# Minibinder variants against FMN reductase from Aliidongia dinghuensis

The binder covered a largely hydrophobic patch of strands on FMN reductase from Aliidongia dinghuensis, together with the loops beside it. All structures and changes in binding were computed, and none was checked by experiment.

Target sequence: MGLVPAAVTIITARHGALRNGLTATAVTSVSAEPPQLLICVNRQASAEPLIDGAGRFAVNILTPAHEDAARRFAQSKLSAEERFAGGWIDLPSGVPALADALAVFDCRVVQQSRLGTHSLFIGEVLEIATGAGEPLLYHAGRYRTLA

Starting binder: DNDDDELNPDFFQAEMERDKDGNYDIKLLGEYEKKGEIFDVVVKLKTKGKKYHVTFKQKSKKSGKEIVYKFVAKSPKELDEAFKPIEEDIQKNV

Here is the predicted structure of the unmutated complex.
Amino acid sequence: MGLVPAAVTIITARHGALRNGLTATAVTSVSAEPPQLLICVNRQASAEPLIDGAGRFAVNILTPAHEDAARRFAQSKLSAEERFAGGWIDLPSGVPALADALAVFDCRVVQQSRLGTHSLFIGEVLEIATGAGEPLLYHAGRYRTLA
Amino acid sequence: DNDDDELNPDFFQAEMERDKDGNYDIKLLGEYEKKGEIFDVVVKLKTKGKKYHVTFKQKSKKSGKEIVYKFVAKSPKELDEAFKPIEEDIQKNV
Repeated sequence: MGLVPAAVTIITARHGALRNGLTATAVTSVSAEPPQLLICVNRQASAEPLIDGAGRFAVNILTPAHEDAARRFAQSKLSAEERFAGGWIDLPSGVPALADALAVFDCRVVQQSRLGTHSLFIGEVLEIATGAGEPLLYHAGRYRTLA
Repeated sequence: DNDDDELNPDFFQAEMERDKDGNYDIKLLGEYEKKGEIFDVVVKLKTKGKKYHVTFKQKSKKSGKEIVYKFVAKSPKELDEAFKPIEEDIQKNV
């Protein structure tokens, strides 16, 4: 883990009246037509059943200004209300999105596989919104920036 | 503690390729800690038609001991079921 810096994301979802999310770095893409993203989600994460039930999720690429949000969504003991403390809007689908994210990928689930403690979701990218700034990184147990 | 009494890998990196037939080649890198010992975890998942070819590798950072599980599943249900004994074995050996 400590050898390769990773871009920090928050994965968000909504199913019915419930919304939640989780901080993640195990996110990757392929240049498919249309584009696809892979996310790896702990099956005990509060967001997992929402992604599974809705078939929809967003991947929010963070900047250094979002380090506090990254920490909140990594804490399993916080409620959704505590995690969504400011800065969030709803996409037209109802999925939460970080208003000033570096990028937001709005995804529809096209494949799911359960690998023990984790679910893999592959999502087709429906929309991309981009913002300004640099990515927030996670490396050697610490949040970092490019500079 | 985010993982309380649970021993789940923290997957921090993923790689994915997709071929022209829609087959996926996926690699996950993770780690977890149990009783002060840190383990590196690699999961490889390759799809071919309806089959899932899986390699699960675990290596102790302390001892360097590596355990490897390889299997083929023919459905999502088989894939999920095949991981349960592996998870149990990992829990017992930590």

The binder's first two strands lay over target A26, V30, L38, C40, L120 and I122, while its helix and N-terminal loop met the target segment from R114 to H118. A script mutated the binder, always starting from the best design so far.

## The binder's first two strands

What P to Y at position 9 and Y to A at position 24 produced was weaker predicted binding. Y9 lacked the proline's backbone hydrogen bond to target H118. A24 was too short to replace the tyrosine's hydrogen bond to target Q36 or its packing against Q111 and I122.

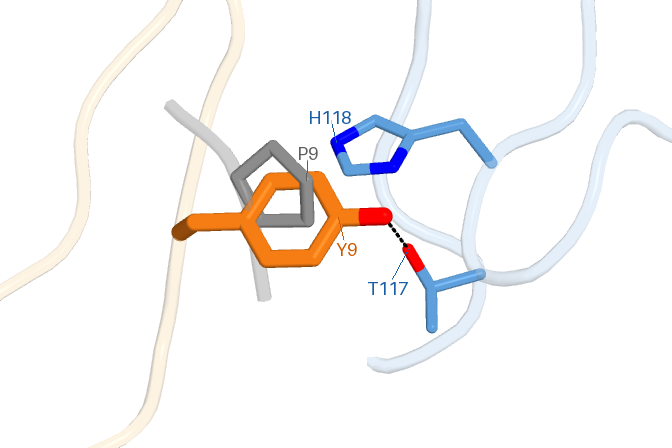
P to Y at position 9 near target T117 and H118, with the old side chain gray, the new one orange and target residues blue, as in all close-ups. Each close-up shows one of several predicted models, with close polar atoms joined by dashes; the description keeps to bonds found in a majority of the models.

The predicted effect of M to L at position 16, Y to H at 24, F to L at 83 and E to L at 87 was much weaker binding. The original residues had touched both the target's strands and its loop, but the variant could not be placed reliably, leaving the cause unresolved.

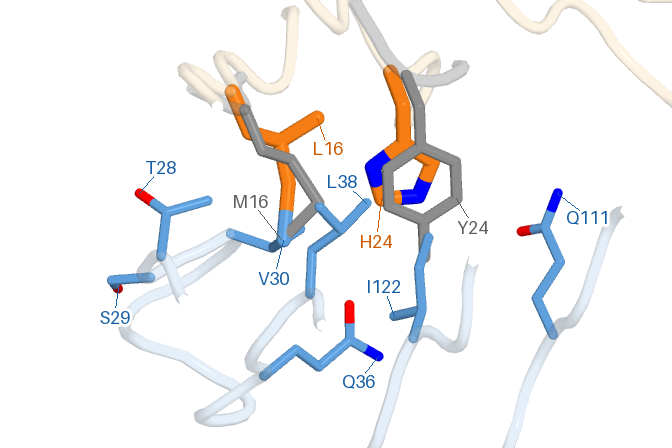
M to L at position 16 and Y to H at 24, near target V30, Q36, L38 and I122.

When Q to R at position 13 and M to A at 16 were applied, predicted binding went up, and both were carried forward. R13 only grazed the target. Methionine had reached target V30, L37, L38 and I122, whereas alanine met just V30. Binder R18 gained a backbone hydrogen bond to V30, so the smaller side chain may have let the strand settle closer.

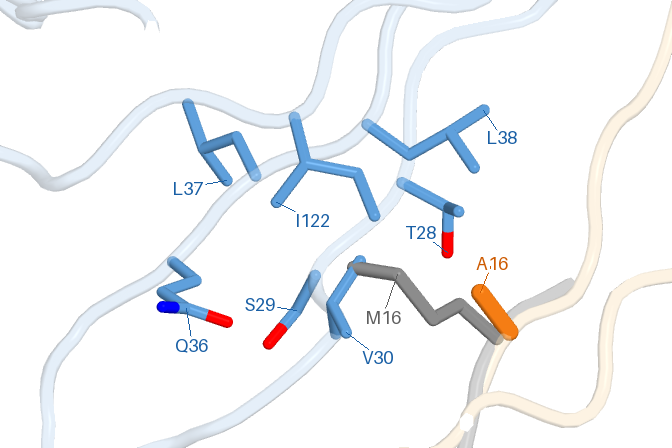
M to A at position 16, near target V30, L37, L38 and I122.

## The helix and the target's loop

Together, E to D at position 37, K to I at 51, D to E at 80 and E to Q at 87 produced tighter predicted binding, and this became the best design so far. Positions 37 and 51 made no lasting target contact, and Q87 gave up the glutamate's contacts with target G116 and T117. E80, one methylene longer than aspartate, kept the salt bridge to target R43 and added backbone hydrogen bonds to R114 and G116. Binder L79 also bonded to G116, and binder V54 met target L115. A better-seated helix was a plausible explanation, although no mutation was isolated.

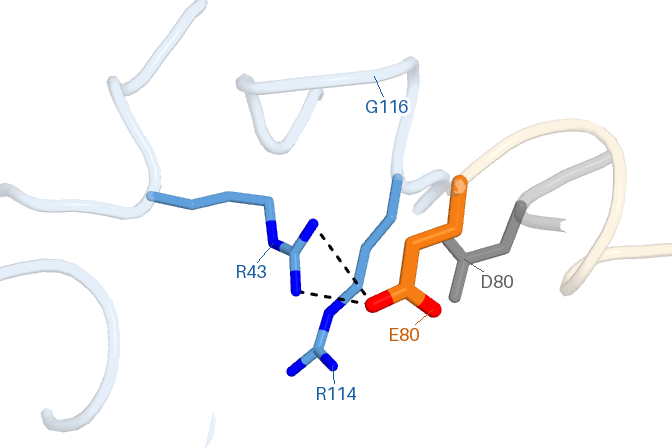
D to E at position 80, with target R43, R114 and G116.

The predicted effect of Y to L at position 24 and F to M at 83 was weaker binding. L24 retained target I122 but lost V30 and Q111, while M83 retained target L115 and G116 but lost T117. The broad aromatic rings probably covered these surfaces better.

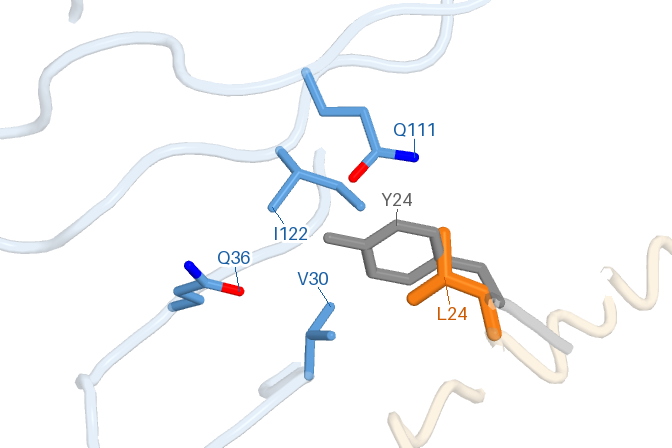
Y to L at position 24, near target V30, Q111 and I122.

With F to S at position 12 and F to M at 83, predicted binding fell sharply. S12 preserved the backbone hydrogen bond to target T25, but M83 again missed target T117. The binder shifted, and its N8 lost hydrogen bonds to target N42, Q44 and T117.

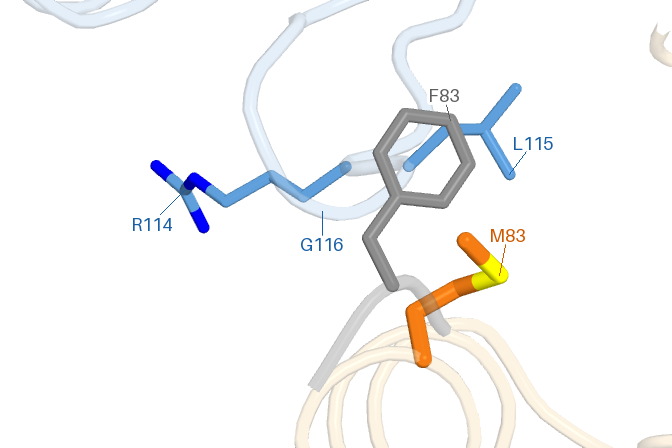
F to M at position 83 near target R114, L115 and G116, with the old binder laid onto the new pose.

Combining E to Q at position 6, L to V at 28, Y to F at 52 and F to A at 83 produced much weaker predicted binding. The binder moved: position 6 left target T117, position 28 traded target C40 for L120, and F52 met target Q111. A83 hardly reached the loop that phenylalanine had covered, again suggesting a need for bulk there.

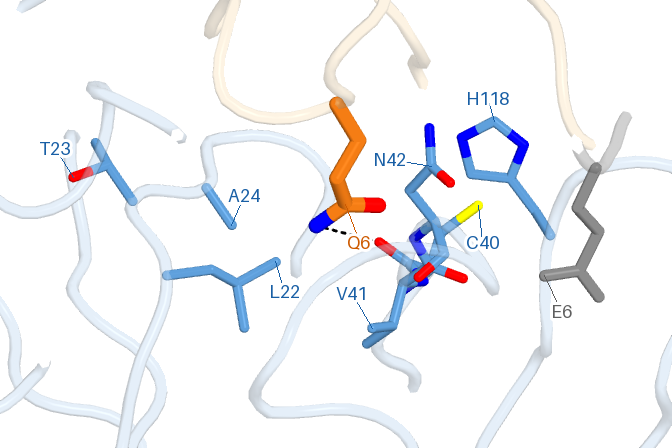
E to Q at position 6 near target T23, N42 and H118, with the old binder laid onto the new pose.

## The edges of the interface

The computed effect of E to M at position 15 and R to Q at 18 was much weaker binding. Old and new side chains alike only brushed the target, at T28 and around V30 respectively, so local contacts did not explain the drop. Farther away, binder V54 lost target L115, and binder L79 lost R114 and G116.

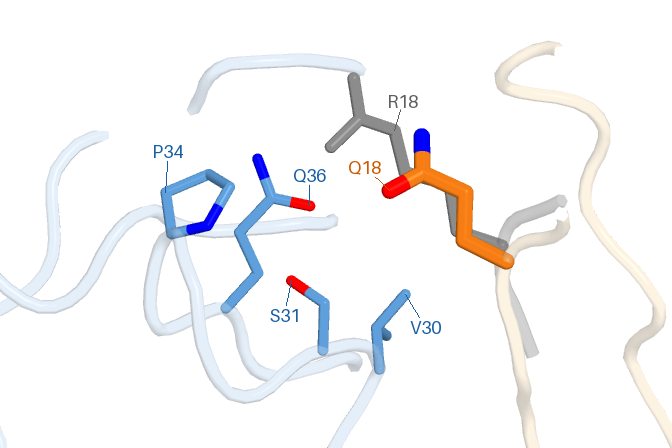
R to Q at position 18, near target V30, S31, P34 and Q36.

When N to A at position 8 accompanied E to M at 15, predicted binding went down. M15 remained peripheral. A8 still rested against target T117, but a methyl group could not reproduce the amide's hydrogen bonds to target N42, Q44 and T117, which probably contributed.

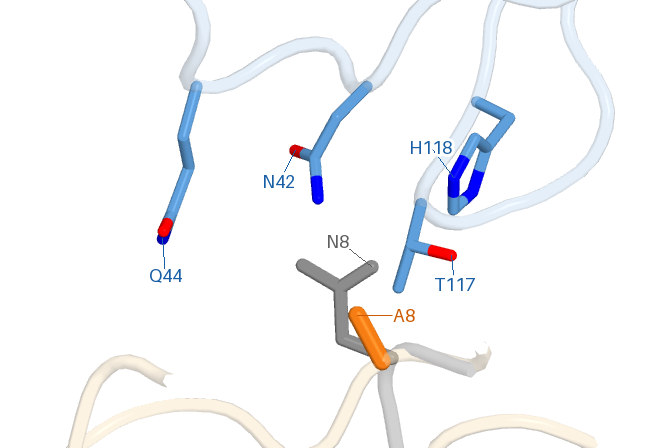
N to A at position 8, near target N42, Q44 and T117.

What L to F at position 7, N to T at 8, R to L at 18 and L to I at 45 produced was far weaker predicted binding. In a shifted pose, F7 found target T23 and Y138, L18 lay against target S31 and P34, and I45 kept target L115. T8 had no stable contact, and the new packing apparently did not make up for the asparagine's bonds.

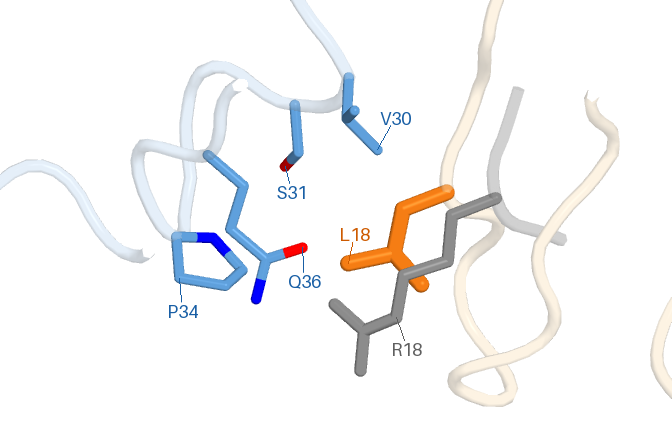
R to L at position 18, near target V30, S31 and P34.

## The first strand and the helix

The predicted effect of F to S at position 12 and E to D at 80 was much weaker binding, with a displaced binder. S12 kept its backbone bond to target T25. D80 kept the salt bridge to target R43 but lost the backbone bonds to R114 and G116, suggesting that charge alone was insufficient.

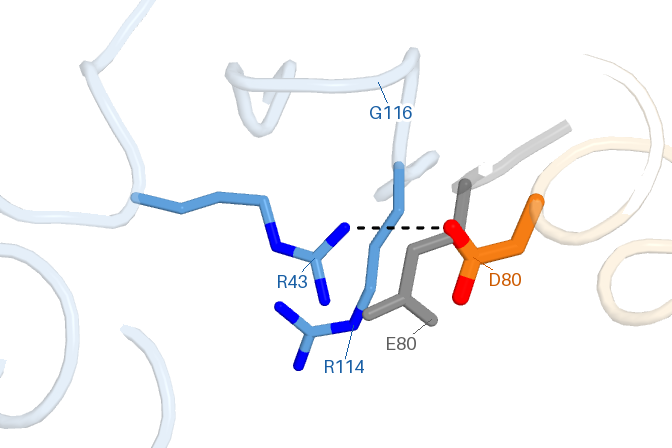
E to D at position 80, with target R43, R114 and G116.

With E to S at position 6, N to F at 8, F to L at 12 and A to L at 16, predicted binding dropped steeply. The pose changed, S6 and F8 left target T117, and binder P9 lost its bond to target H118. L12 still bonded to target T25, and L16 added target V30 to L38. Release of the N-terminal loop may have outweighed that gain.

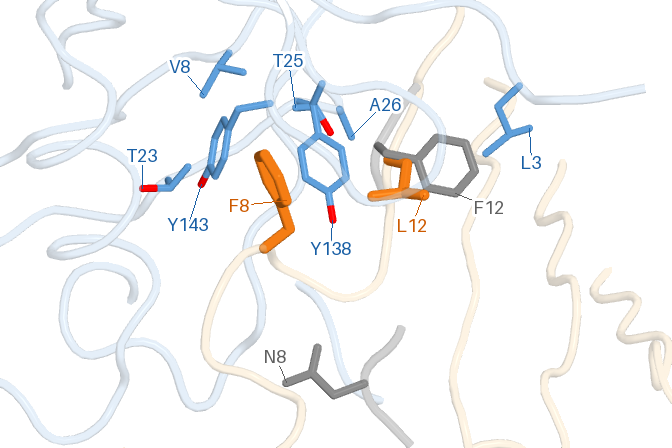
N to F at position 8 and F to L at 12 near target T23, T25 and Y138, with the old binder laid onto the new pose.

Pairing R to Q at position 18 with E to D at 80 produced weaker predicted binding. Q18, like arginine, only skimmed the target. D80 again held target R43 without the backbone bonds to R114 and G116, consistent with a preference for the longer acid.

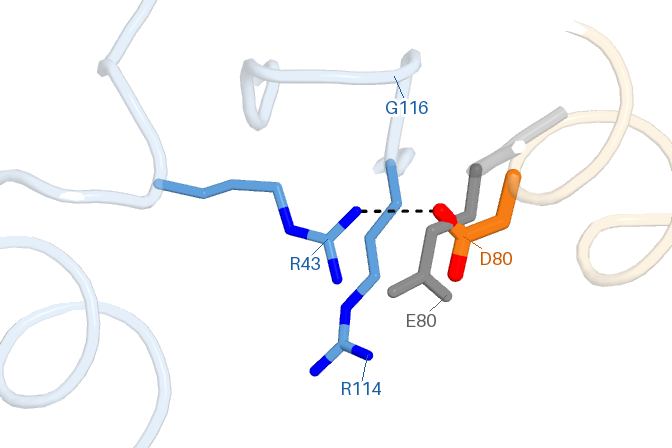
E to D at position 80, beside target R43, R114 and G116.

The computed effect of F to S at position 12 and A to G at 82 was essentially no change in binding, and neither was retained. S12 kept the bond to target T25, and G82 gave up only marginal contact with target L115 and G116. The ring at 12 thus seemed dispensable here, pointing to the partner mutations or the combinations in the earlier serine variants. Binder V54 and L79 lost the same contacts as in several variants predicted to bind more weakly, so those losses alone did not account for the declines.

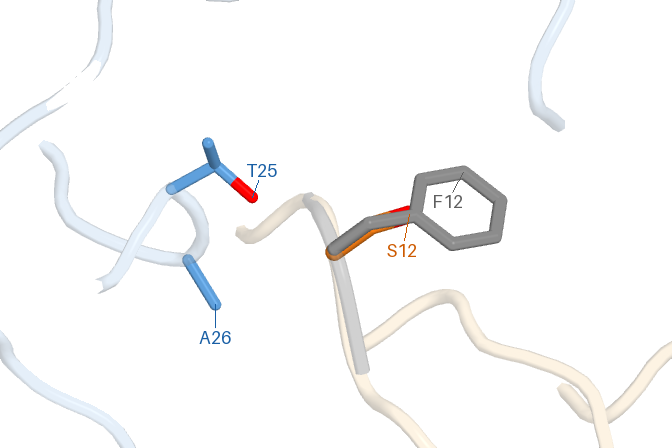
F to S at position 12, near target T25 and A26.

When F to H at position 12 and L to K at 79 were applied, predicted binding fell greatly, and no dependable pose emerged. Leucine had lain against target R114 and L115. Lysine may have been unsuitable because it brought positive charge beside an arginine and a hydrophobic side chain.

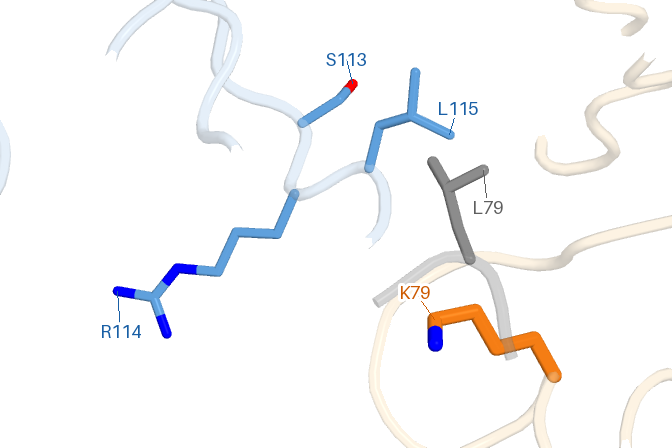
L to K at position 79 near target S113, R114 and L115, with the variant laid onto the earlier design's pose.

## The hydrophobic face of the strands

What N to T at position 8 and F to V at 11 produced was much weaker predicted binding. V11 still touched target C40 and H118 and added A26, but T8 lost the asparagine's hydrogen bonds. The binder also shifted, breaking backbone bonds to target H118 and T25.

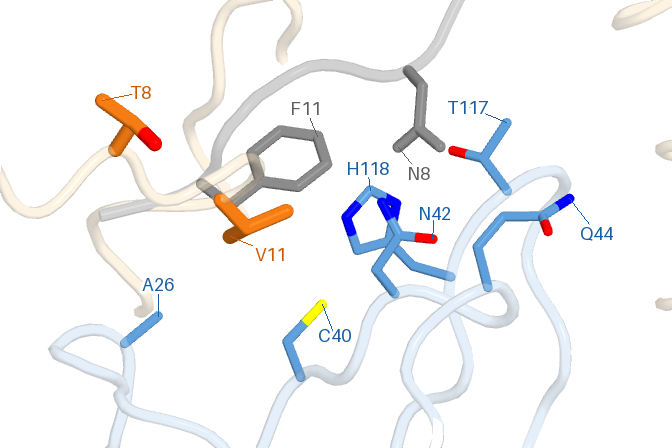
F to V at position 11 and N to T at 8, near target C40, N42, Q44 and H118.

The predicted effect of F to A at position 11 and I to V at 26 was far weaker binding, with no trustworthy placement. F11 had covered target C40 and H118, and I26 had covered target L38 and L120. Shrinking both probably removed too much hydrophobic surface.

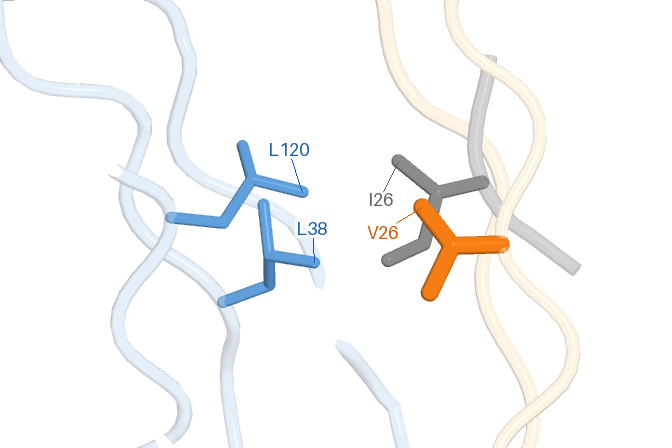
I to V at position 26, near target L38 and L120.

With A to L at position 16 and E to D at 80, predicted binding declined markedly. L16 reached target V30 as well as L38, but binder A14 lost target T28 and binder Y24 lost V30, possibly through crowding. D80 once more lacked the backbone bonds to target R114 and G116.

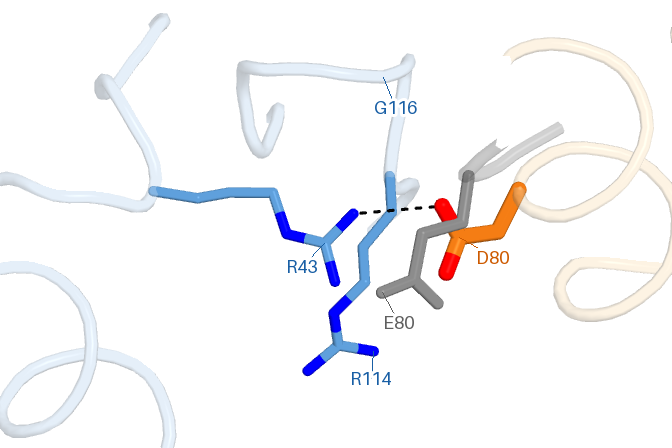
E to D at position 80, near target R43, R114 and G116.

## The complete interface

The best design overall was the fourth variant, carrying R13, A16, D37, I51, E80 and Q87. It had a confidently modelled interface and was predicted to bind far better than the start.

Final binder: DNDDDELNPDFFRAEAERDKDGNYDIKLLGEYEKKGDIFDVVVKLKTKGKIYHVTFKQKSKKSGKEIVYKFVAKSPKELEEAFKPIQEDIQKNV

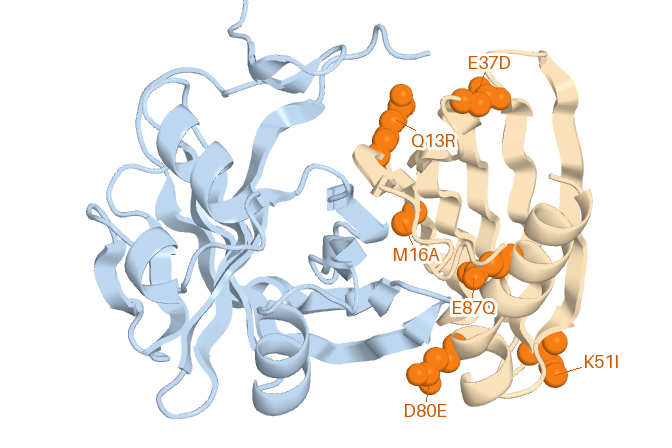
The final complex, with the target pale blue, the binder pale orange and side chains that differ from the start as orange spheres.

Although mutations were never tested singly, the predictions favored hydrophobic cover of the target's strands: binder F11 and L28 over target C40, binder I26 over target L38 and L120, and a tyrosine at 24 over target V30, Q111 and I122, with a small residue at 16. Along the target's loop, they favored leucine at 79 and phenylalanine at 83 against L115. The preferred polar anchors were asparagine at 8, bonding to target N42, Q44 and T117, and glutamate at 80, pairing with target R43. Position 12 bonded through its backbone and could tolerate serine.

The predictions argued against shrinking the aromatic residues at 11, 24 and 83, replacing N8 or R18, shortening E80, or placing leucine at 16 or lysine at 79.